# Side-chain replacements in a nanobody designed against *Babesia* prefoldin subunit 6

The target was prefoldin subunit 6 from *Babesia*, a component of a chaperone complex that assists protein folding. The sequence used may represent only one domain of the protein.

Target sequence: MEALVVEVNALRQQYRDVAAAHSQLLTQQNECTTELEILEDDAKIYKSTGPILTTQSKSDAMMTITKRMEYIAAELEKKSDAMTSLQKSIEDKCRKLDASSAQQNIARSN

Starting nanobody: QVQLVESGGGLVQAGGSLRLSCAASGRTETILAMGWFRQAPGKERESVAAIRLQSGRTHYADSVKGRFTISRDNSKNTVYLQMNSLKPEDTAVYYCAASRTAVTYEEEYYRYWGQGTQVTVSS

Co-folded model of the target and the binder:
């Protein structure tokens, strides 16, 4: 009985930690998108004017941001899946806790 | 997992118009960009148009600029391709694709693909 309460509280704390990490990843995703759009605007200008060094440097930066965005997307999915799994675990243990409390009350009334 | 379903393809005469739709379902909250690609017989698949779902920023292939317009309805998780002034060289299978990144111009970053819809433009 008391062990189930401790387990539920630990799972709730894990959920809050994963949710905070997920929120930080959303912020990083938005920052990467903004930076990508800035670099795209600059790349259009340099592609038409032709300074190869500047164009090549911006192309490398765009590839770096793109790789980072794939990483962030994968991490967001992992955190979202973990939150779903934790929520299900919390619900399952809460049902067991309720069942145990009902069983105790029945035994007491006899 | 995201599923994409295209609609609106068909046969149309040159100079005509056609509107393609692509509805996304599943984990659509992870999708940052959607786009249209096409593949004509014997040719490589090429980008046609794409849109970032948050900002609305669009990209078009040079061959379709001024004739095609991509738009979105985020409340329905749907993108549209309005194709005007169609030419026989626009004949292809058109594919809807979706990306978990904001990148719109590289096919390799489109993780999810529809089955495609045939567009045929007759002379």
């Amino acid at each position: 009985m008391e062990a189930l309460v401790v387990e539920v509280n630990a799972l709730r704390q894990q959920y809050r930690d994963v949710a905070a990490a997920h929120s930080q990843l959303l912020t990083q995703q938005n920052e990467c998108t903004t930076e990508l759009e800035i670099l795209e605007d600059d790349a259009k200008i340099y592609k038409s004017t032709g300074p190869i060094l500047t164009t090549q440097s911006k192309s490398d930066a765009m590839m770096t941001i793109t790789k980072r965005m794939e990483y962030i997307a994968a991490e967001l999915e992992k955190k979202s899946d973990a939150m779903t799994s934790l929520q299900k675990s919390i619900e399952d243990k809460c049902r067991k806790l309720d069942a145990s409390s009902a069983q105790q009350n029945i035994a007491r009334s006899n | 997992q995201v599923q994409l379903v295209e609609s609106g393809g068909g046969l149309v005469q040159a100079g005509g118009s056609l509107r393609l739709s692509c509805a996304a379902s599943g984990r659509t909250e992870t999708i940052l960009a959607m786009g249209w690609f096409r593949q004509a017989p014997g040719k490589e698949r090429e980008s046609v148009a794409a849109i970032r779902l948050q900002s609305g920023r669009t990209h078009y292939a040079d061959s379709v600029k001024g004739r095609f317009t991509i738009s979105r309805d985020n409340s329905k998780n749907t993108v549209y391709l309005q194709m005007n002034s169609l030419k026989p060289e626009d004949t292809a299978v058109y594919y809807c694709a979706a990306s978990r990144t904001a990148v719109t111009y590289e096919e390799e970053y489109y993780r999810y693909w529809g089955q495609g819809t045939q567009v045929t433009v007759s002379s």

The site was helical and drew on two stretches of the target, H22 to D41 and M62 to T84. Residues are numbered sequentially along each chain, without an antibody numbering scheme. Every structure described here, and every gain, loss or neutral effect, was a computational estimate rather than a measurement. Each candidate was made from and compared with the baseline, the best design up to that point.

## 1. T101D

The CDR3 replacement T101D moved predicted binding sharply downward. The threonine had rested against target M69 and E70, whereas the aspartate variant could not be placed reliably on the target. A negative charge beside E70 and a hydrophobic methionine was plausibly unfavorable. The starting design remained the baseline.

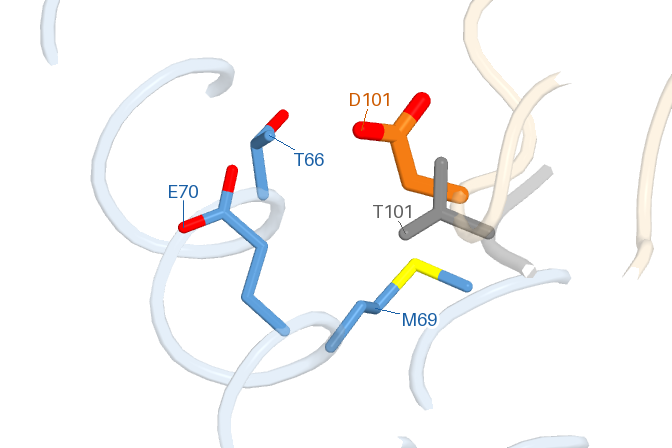
T101D near target T66, M69 and E70, with the old side chain in gray, the new one in orange and target residues in blue. Each close-up shows one of several predicted models, with close polar atoms joined by dashes; some don't hold up in repeat predictions, and the text doesn't count them.

## 2. Q54L and Y105F

The net result of Q54L in CDR2 and Y105F in CDR3 was that predicted binding was unaffected. Q54 had held no persistent contact, and leucine only grazed target N30. Phenylalanine gave up the contact of Y105 with target M62, while binder R27, T101 and V103 gained packing against target E77, T66 and L36, respectively. These changes may have offset one another. Neither replacement was kept.

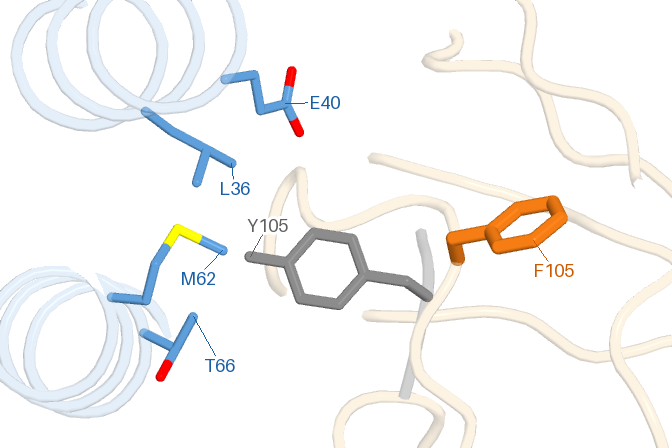
Y105F with target L36, E40, M62 and T66.

## 3. V103Y

With V103Y introduced into CDR3, the predicted affinity for the target rose. Valine had reached only target T66, but tyrosine also lay against L36 and M63, and binder Y105 gained a hydrogen bond to target E40. The larger ring probably covered hydrophobic surface that valine had left exposed. This candidate became the baseline.

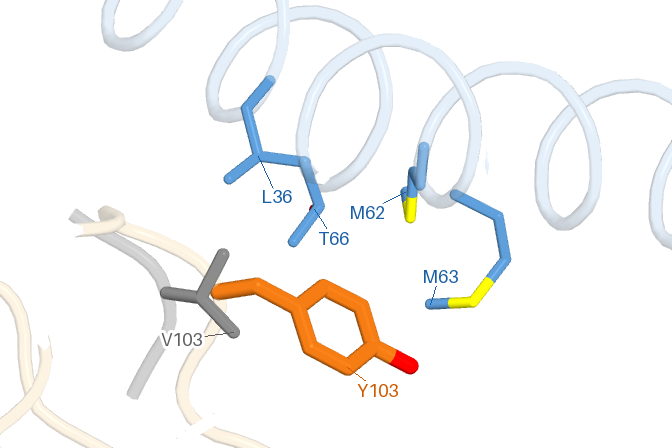
V103Y with target L36, M62, M63 and T66.

## 4. E108S

Variant E108S behaved in the model as a binder equivalent to the baseline. Neither side chain at this CDR3 position engaged the target consistently, so the charge was probably too remote to matter. E108 was retained.

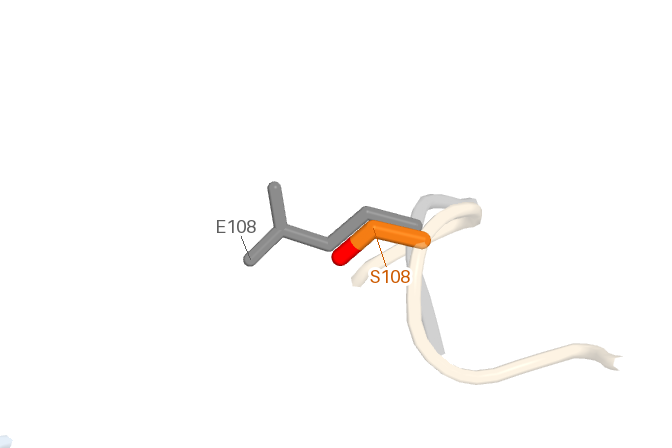
E108S, with no target residue near enough to be drawn.

## 5. Y109T

Following Y109T in CDR3, the target was expected to be bound about as well as before. Tyrosine had touched target M63 and T66, and threonine kept only T66. The ring therefore seemed dispensable, but the replacement offered no advantage and was not adopted.

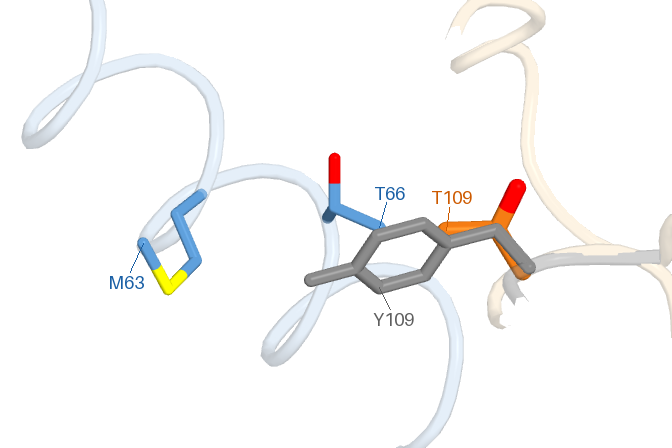
Y109T with target M63 and T66.

## 6. T101D in the Y103 background

When T101D was repeated on the baseline carrying Y103, the modelled interaction suffered severely. Threonine had contacted target T66, M69 and E70, and aspartate again left no dependable model of the complex. The added tyrosine evidently could not compensate for an acid beside E70, and T101 stayed.

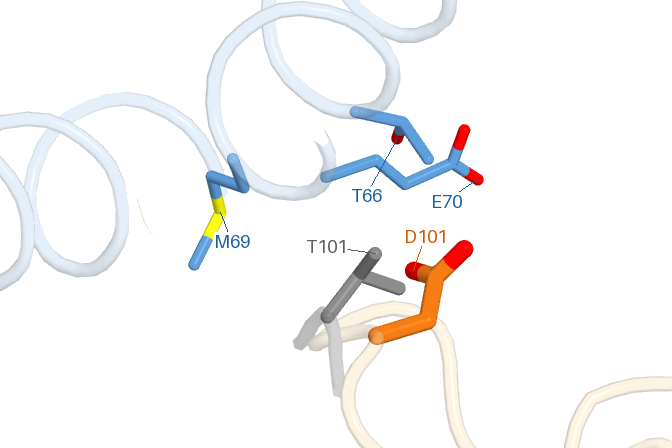
T101D with target T66, M69 and E70.

## 7. R57Y and Y112R

Together, R57Y in CDR2 and Y112R in CDR3 drove predicted binding steeply downward. R57 had formed salt bridges with target E40 and D41, lain against E37 and hydrogen-bonded to its backbone, while Y112 had merely brushed target E77. No convincing binding arrangement emerged for the variant. Removing a positive charge from this acidic patch was the likelier cause, although the replacements were not separated. Both were discarded.

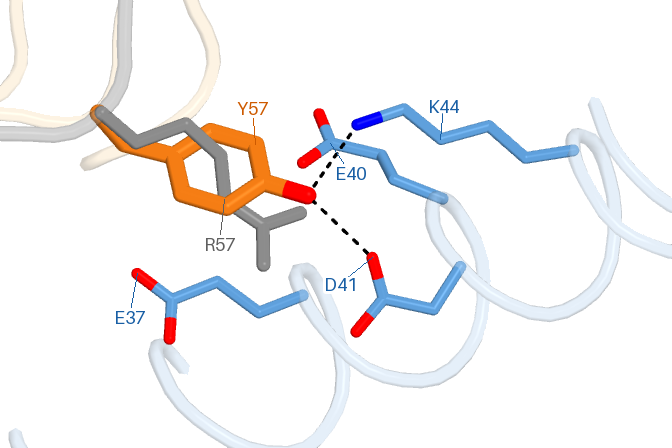
R57Y with target E37, E40, D41 and K44.

## 8. L32S and T101N

The overall effect of L32S in CDR1 and T101N in CDR3 was improved predicted binding. Serine turned a packing contact with target Q29 into a hydrogen bond, which suited that polar amide. Asparagine stayed against target T66 and hydrogen-bonded to E70 but left M69.

Elsewhere, the backbone of binder Q1 bonded to target E77, and binder R27 settled against target S80 and D81. Contacts were lost between binder R57 and the target E37 backbone, A102 and target T33, and Y103 and target L36. This comparison alone could not apportion the gain, and both replacements entered the baseline.

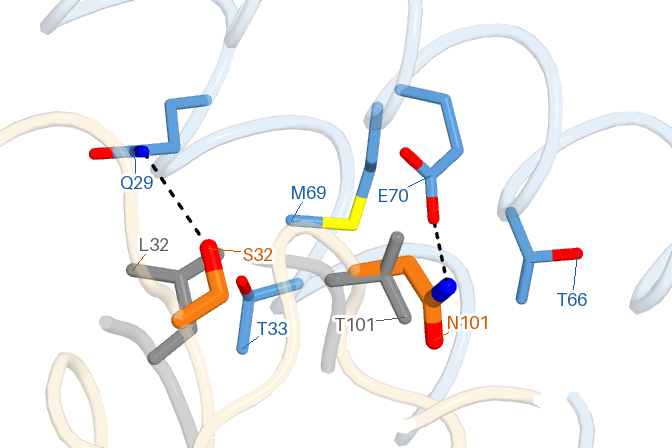
T101N and L32S with target Q29, T33, T66, M69 and E70.

## 9. N101P

With N101P introduced, predicted affinity fell markedly. Proline lay against target E70 and A73, giving up the T66 contact and the hydrogen bond to E70. Binder R57 regained its backbone bond to target E37, but the recently acquired contacts of binder Q1 and R27 disappeared. The rigid proline may have reshaped CDR3 and shifted the whole nanobody. It was not kept.

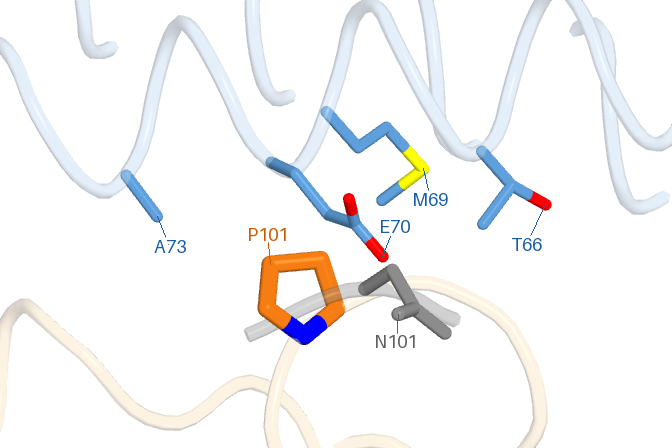
N101P with target T66, M69, E70 and A73.

## 10. S32N

Variant S32N was modelled as a badly compromised binder. Asparagine preserved the hydrogen bond to target Q29 and added packing there. However, the backbone bonds from binder E29 to target Q29 and from binder Q1 to target E77 were lost, as was the packing of binder R27 against target D81. A side chain larger than serine may have displaced CDR1, so the hydrogen bond alone did not suffice. S32 was retained.

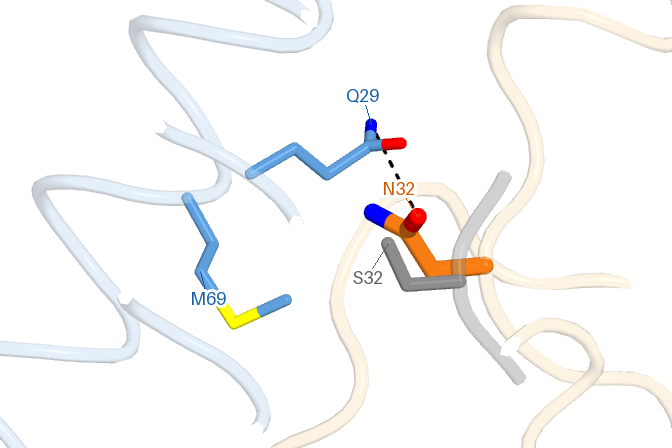
S32N with target Q29 and M69.

## 11. Y105P

Following Y105P, the target was predicted to be bound much as it was by the baseline. Tyrosine had no lasting target contact in this background, and proline made none. Binder Q54 ceased to press against target Q29, at no apparent cost. This part of CDR3 seemed permissive, and the baseline was unchanged.

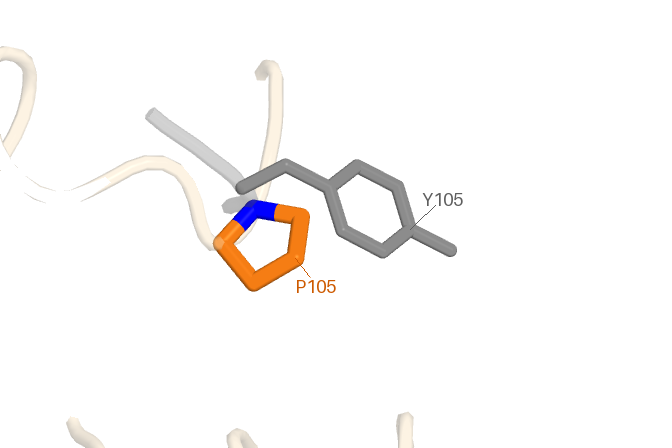
Y105P, with no target residue within drawing range.

## 12. R27K and R111G

With R27K in CDR1 and R111G in CDR3, the computed interaction was essentially unaffected. Lysine kept the salt bridge to target D81 and touched E77, but lacked the arginine's packing against S80 and D81 and its hydrogen bonds to T84 and the S80 backbone. Glycine abolished the salt bridge from R111 to target E70, and binder E29 lost its bond to target S80. The contacts did not explain why these losses cost so little. Neither replacement was adopted.

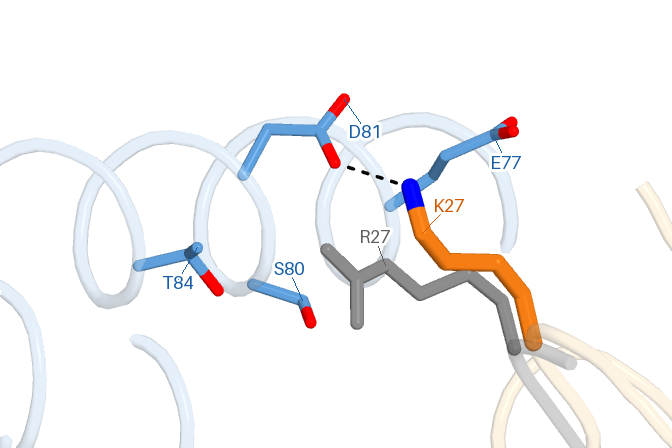
R27K with target E77, S80, D81 and T84.

## 13. T30I

T30I in CDR1 sent predicted binding strongly downward. Threonine had fitted against target A73 and E77, whereas isoleucine retained only E77, and the backbone bond from binder Q1 to E77 vanished. A bulkier side chain without a hydroxyl probably could not sit as closely against the helix. T30 stayed.

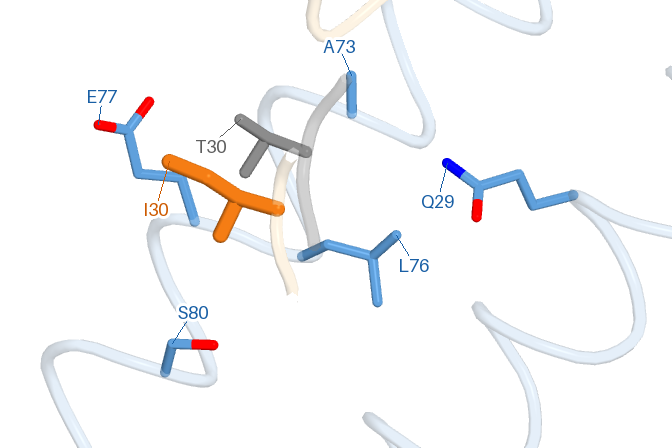
T30I with target Q29, A73, L76, E77 and S80.

## 14. S32F and Q54H

The result of S32F combined with Q54H was much poorer predicted binding. Phenylalanine exchanged the serine's hydrogen bond for packing against target Q29 and M69. In this baseline, binder Q54 had hydrogen-bonded to target Q29 and T33 and nestled against both and N30. Histidine bonded to Q29 and N30 but lost T33 entirely. Either crowding at binder position 32 or the altered polar network could have been responsible, and the pair was rejected.

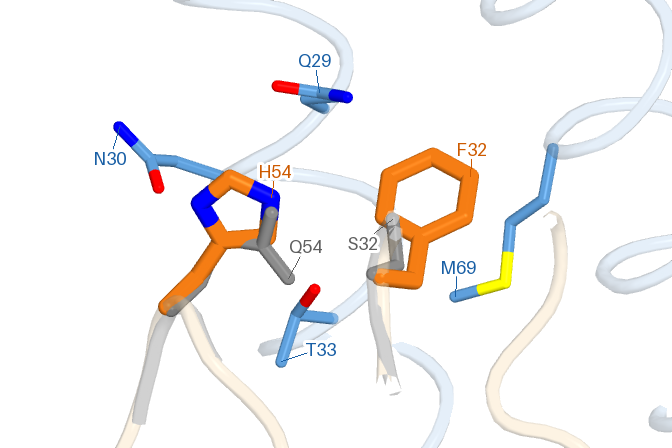
Q54H and S32F with target Q29, N30, T33 and M69.

## 15. I31V

With I31V introduced into CDR1, computed affinity fell steeply. Isoleucine had only skimmed target Q29, and valine made no stable contact, which could hardly account for so large an effect. However, binder Q1 lost its bond to target E77, and R27 its packing against target S80 and D81, suggesting that I31 supported the shape of the loop. It was retained.

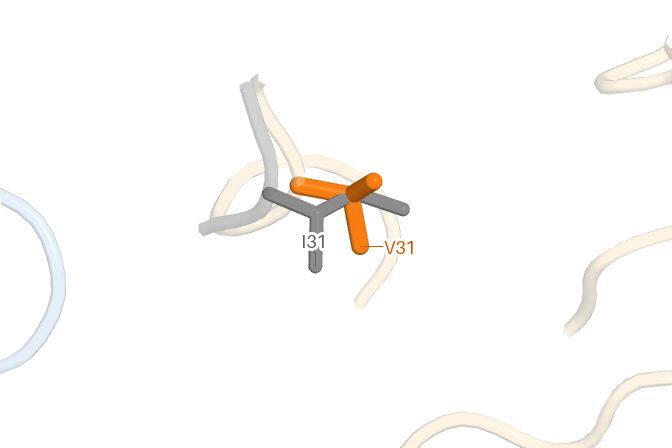
I31V, with no target residue lying close enough to be shown.

## 16. N101T

Variant N101T, a return to the original residue, behaved in the model as an improved binder. Threonine gave up the hydrogen bond to target E70 but rested against T66, M69 and E70 together. Binder A102, Y103 and Y105 also gained packing against target T33, M63 and E40, respectively. The threonine methyl group probably suited this partly hydrophobic surface better than an amide did.

This candidate became the baseline. It differed from the baseline of candidate 3 only by L32S, which identified the serine as the source of the predicted gain in candidate 8.

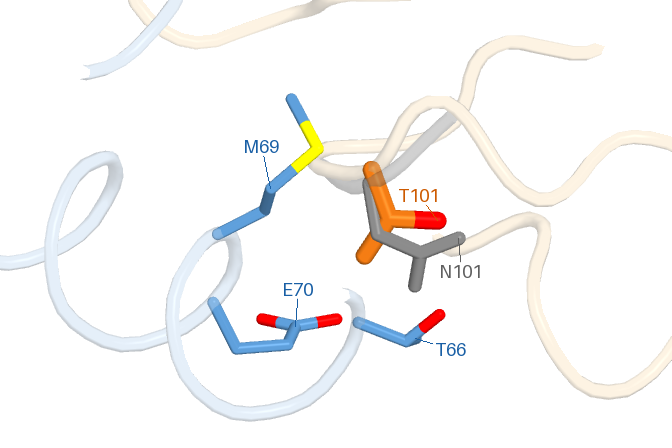
N101T with target T66, M69 and E70.

## 17. T30L

Following T30L, the target was expected to be bound less well than by the baseline. Threonine had contacted target A73, L76 and E77, and leucine reached only E77. Binder Q1 detached from E77, and binder R27 lost its packing and backbone bond at target S80. New contacts from binder R52, R57 and Y109 to target L36, E37 and E70, respectively, did not compensate. As with isoleucine, a larger hydrophobic residue appeared to unseat CDR1, and T30 was kept.

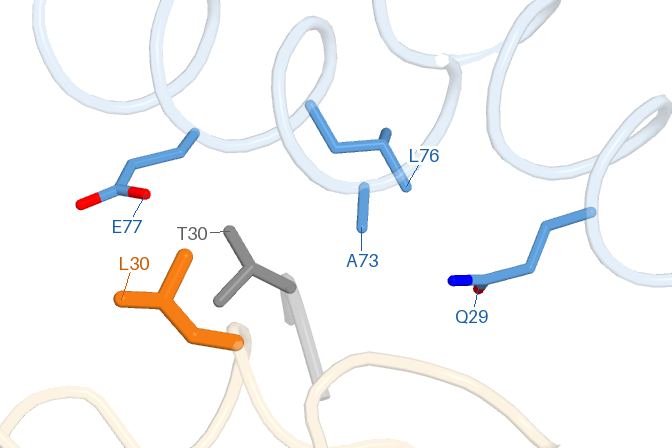
T30L with target Q29, A73, L76 and E77.

## 18. R100E and Y103R

With R100E and Y103R in CDR3, the predicted interaction suffered. Glutamate retained target A73 but lost the arginine's packing against E70 and salt bridge to E77, and it placed a negative charge near both acids. R103 left target M63, touched L36, formed a salt bridge with E40 and hydrogen-bonded to T66. Binder R52 traded its salt bridge to target E37 for one to D41, while binder S32 and T30 lost their contacts with target Q29 and L76, respectively. The charge reversal was a plausible cause but was not tested alone. Neither replacement was kept.

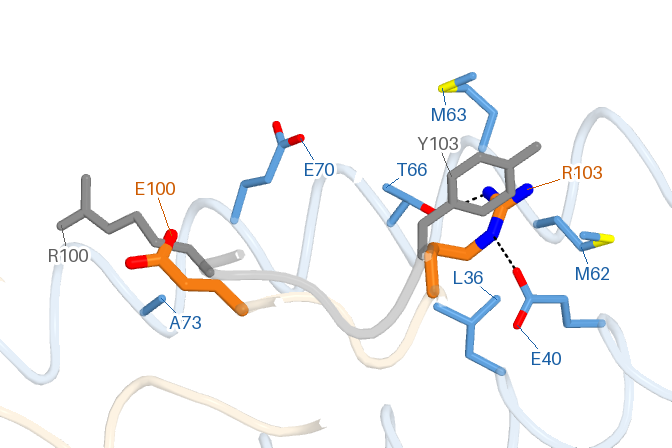
Y103R and R100E with target L36, E40, M62, M63, T66, E70 and A73.

## 19. S32W and R52G

S32W together with R52G in CDR2 moved predicted binding far downward. S32 had hydrogen-bonded to target Q29, and R52 had lain against target E37 while forming salt bridges with E37 and E40. The variant yielded no trustworthy complex. The bulk of tryptophan, the missing positive charge or both could have explained this, and the baseline stood.

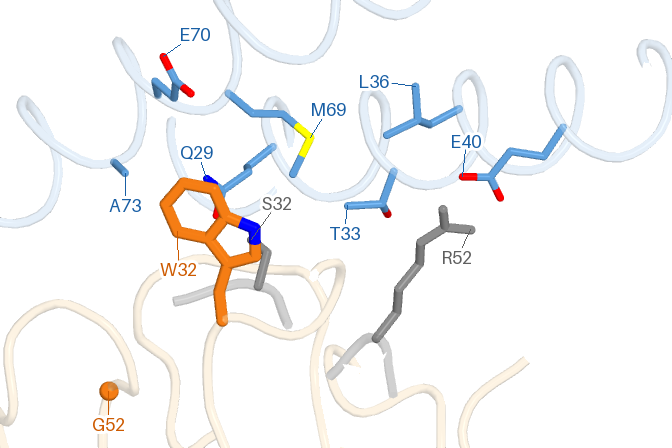
S32W and R52G with target Q29, T33, L36, E40, M69, E70 and A73.

## The resulting design

The best design overall was candidate 16, which differed from the starting nanobody by L32S and V103Y. Its interface was modelled with confidence, and its predicted binding was far better than that of the start.

Final nanobody: QVQLVESGGGLVQAGGSLRLSCAASGRTETISAMGWFRQAPGKERESVAAIRLQSGRTHYADSVKGRFTISRDNSKNTVYLQMNSLKPEDTAVYYCAASRTAYTYEEEYYRYWGQGTQVTVSS

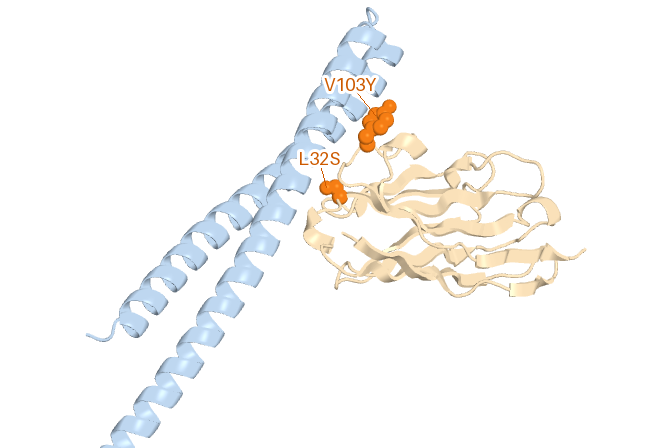
The whole final complex, with the target in pale blue, the binder in pale orange and side chains that differ from the start as orange spheres.

## What the predictions favored at this site

At the center of the interface, the predictions favored uncharged CDR3 side chains over target M63, T66, M69 and E70. Tyrosine outperformed valine at binder position 103. At position 101, threonine was preferred to asparagine, and aspartate and proline were strongly disfavored.

In CDR1, they favored small hydroxyl-bearing residues: S32 facing target Q29, and T30 against target A73, L76 and E77. Every larger residue tried at these positions, alone or in a pair, gave poorer predicted binding. I31 was also worth preserving, apparently for its support of the loop.

Around these contacts, the models favored positive charge opposite the target's acids, with binder R52 and R57 at E37, E40 and D41, and binder R100 at E77. Candidates lacking any of these arginines fared worse, although each carried a second replacement. Binder Q54 supplied a polar fit to target Q29 and T33 once S32 was present. Positions 105, 108 and 109 tolerated the changes tried, as did R27K with R111G. The main things to avoid, on these predictions, were an acid beside target E70, extra bulk in CDR1 and the removal of arginines from CDR2.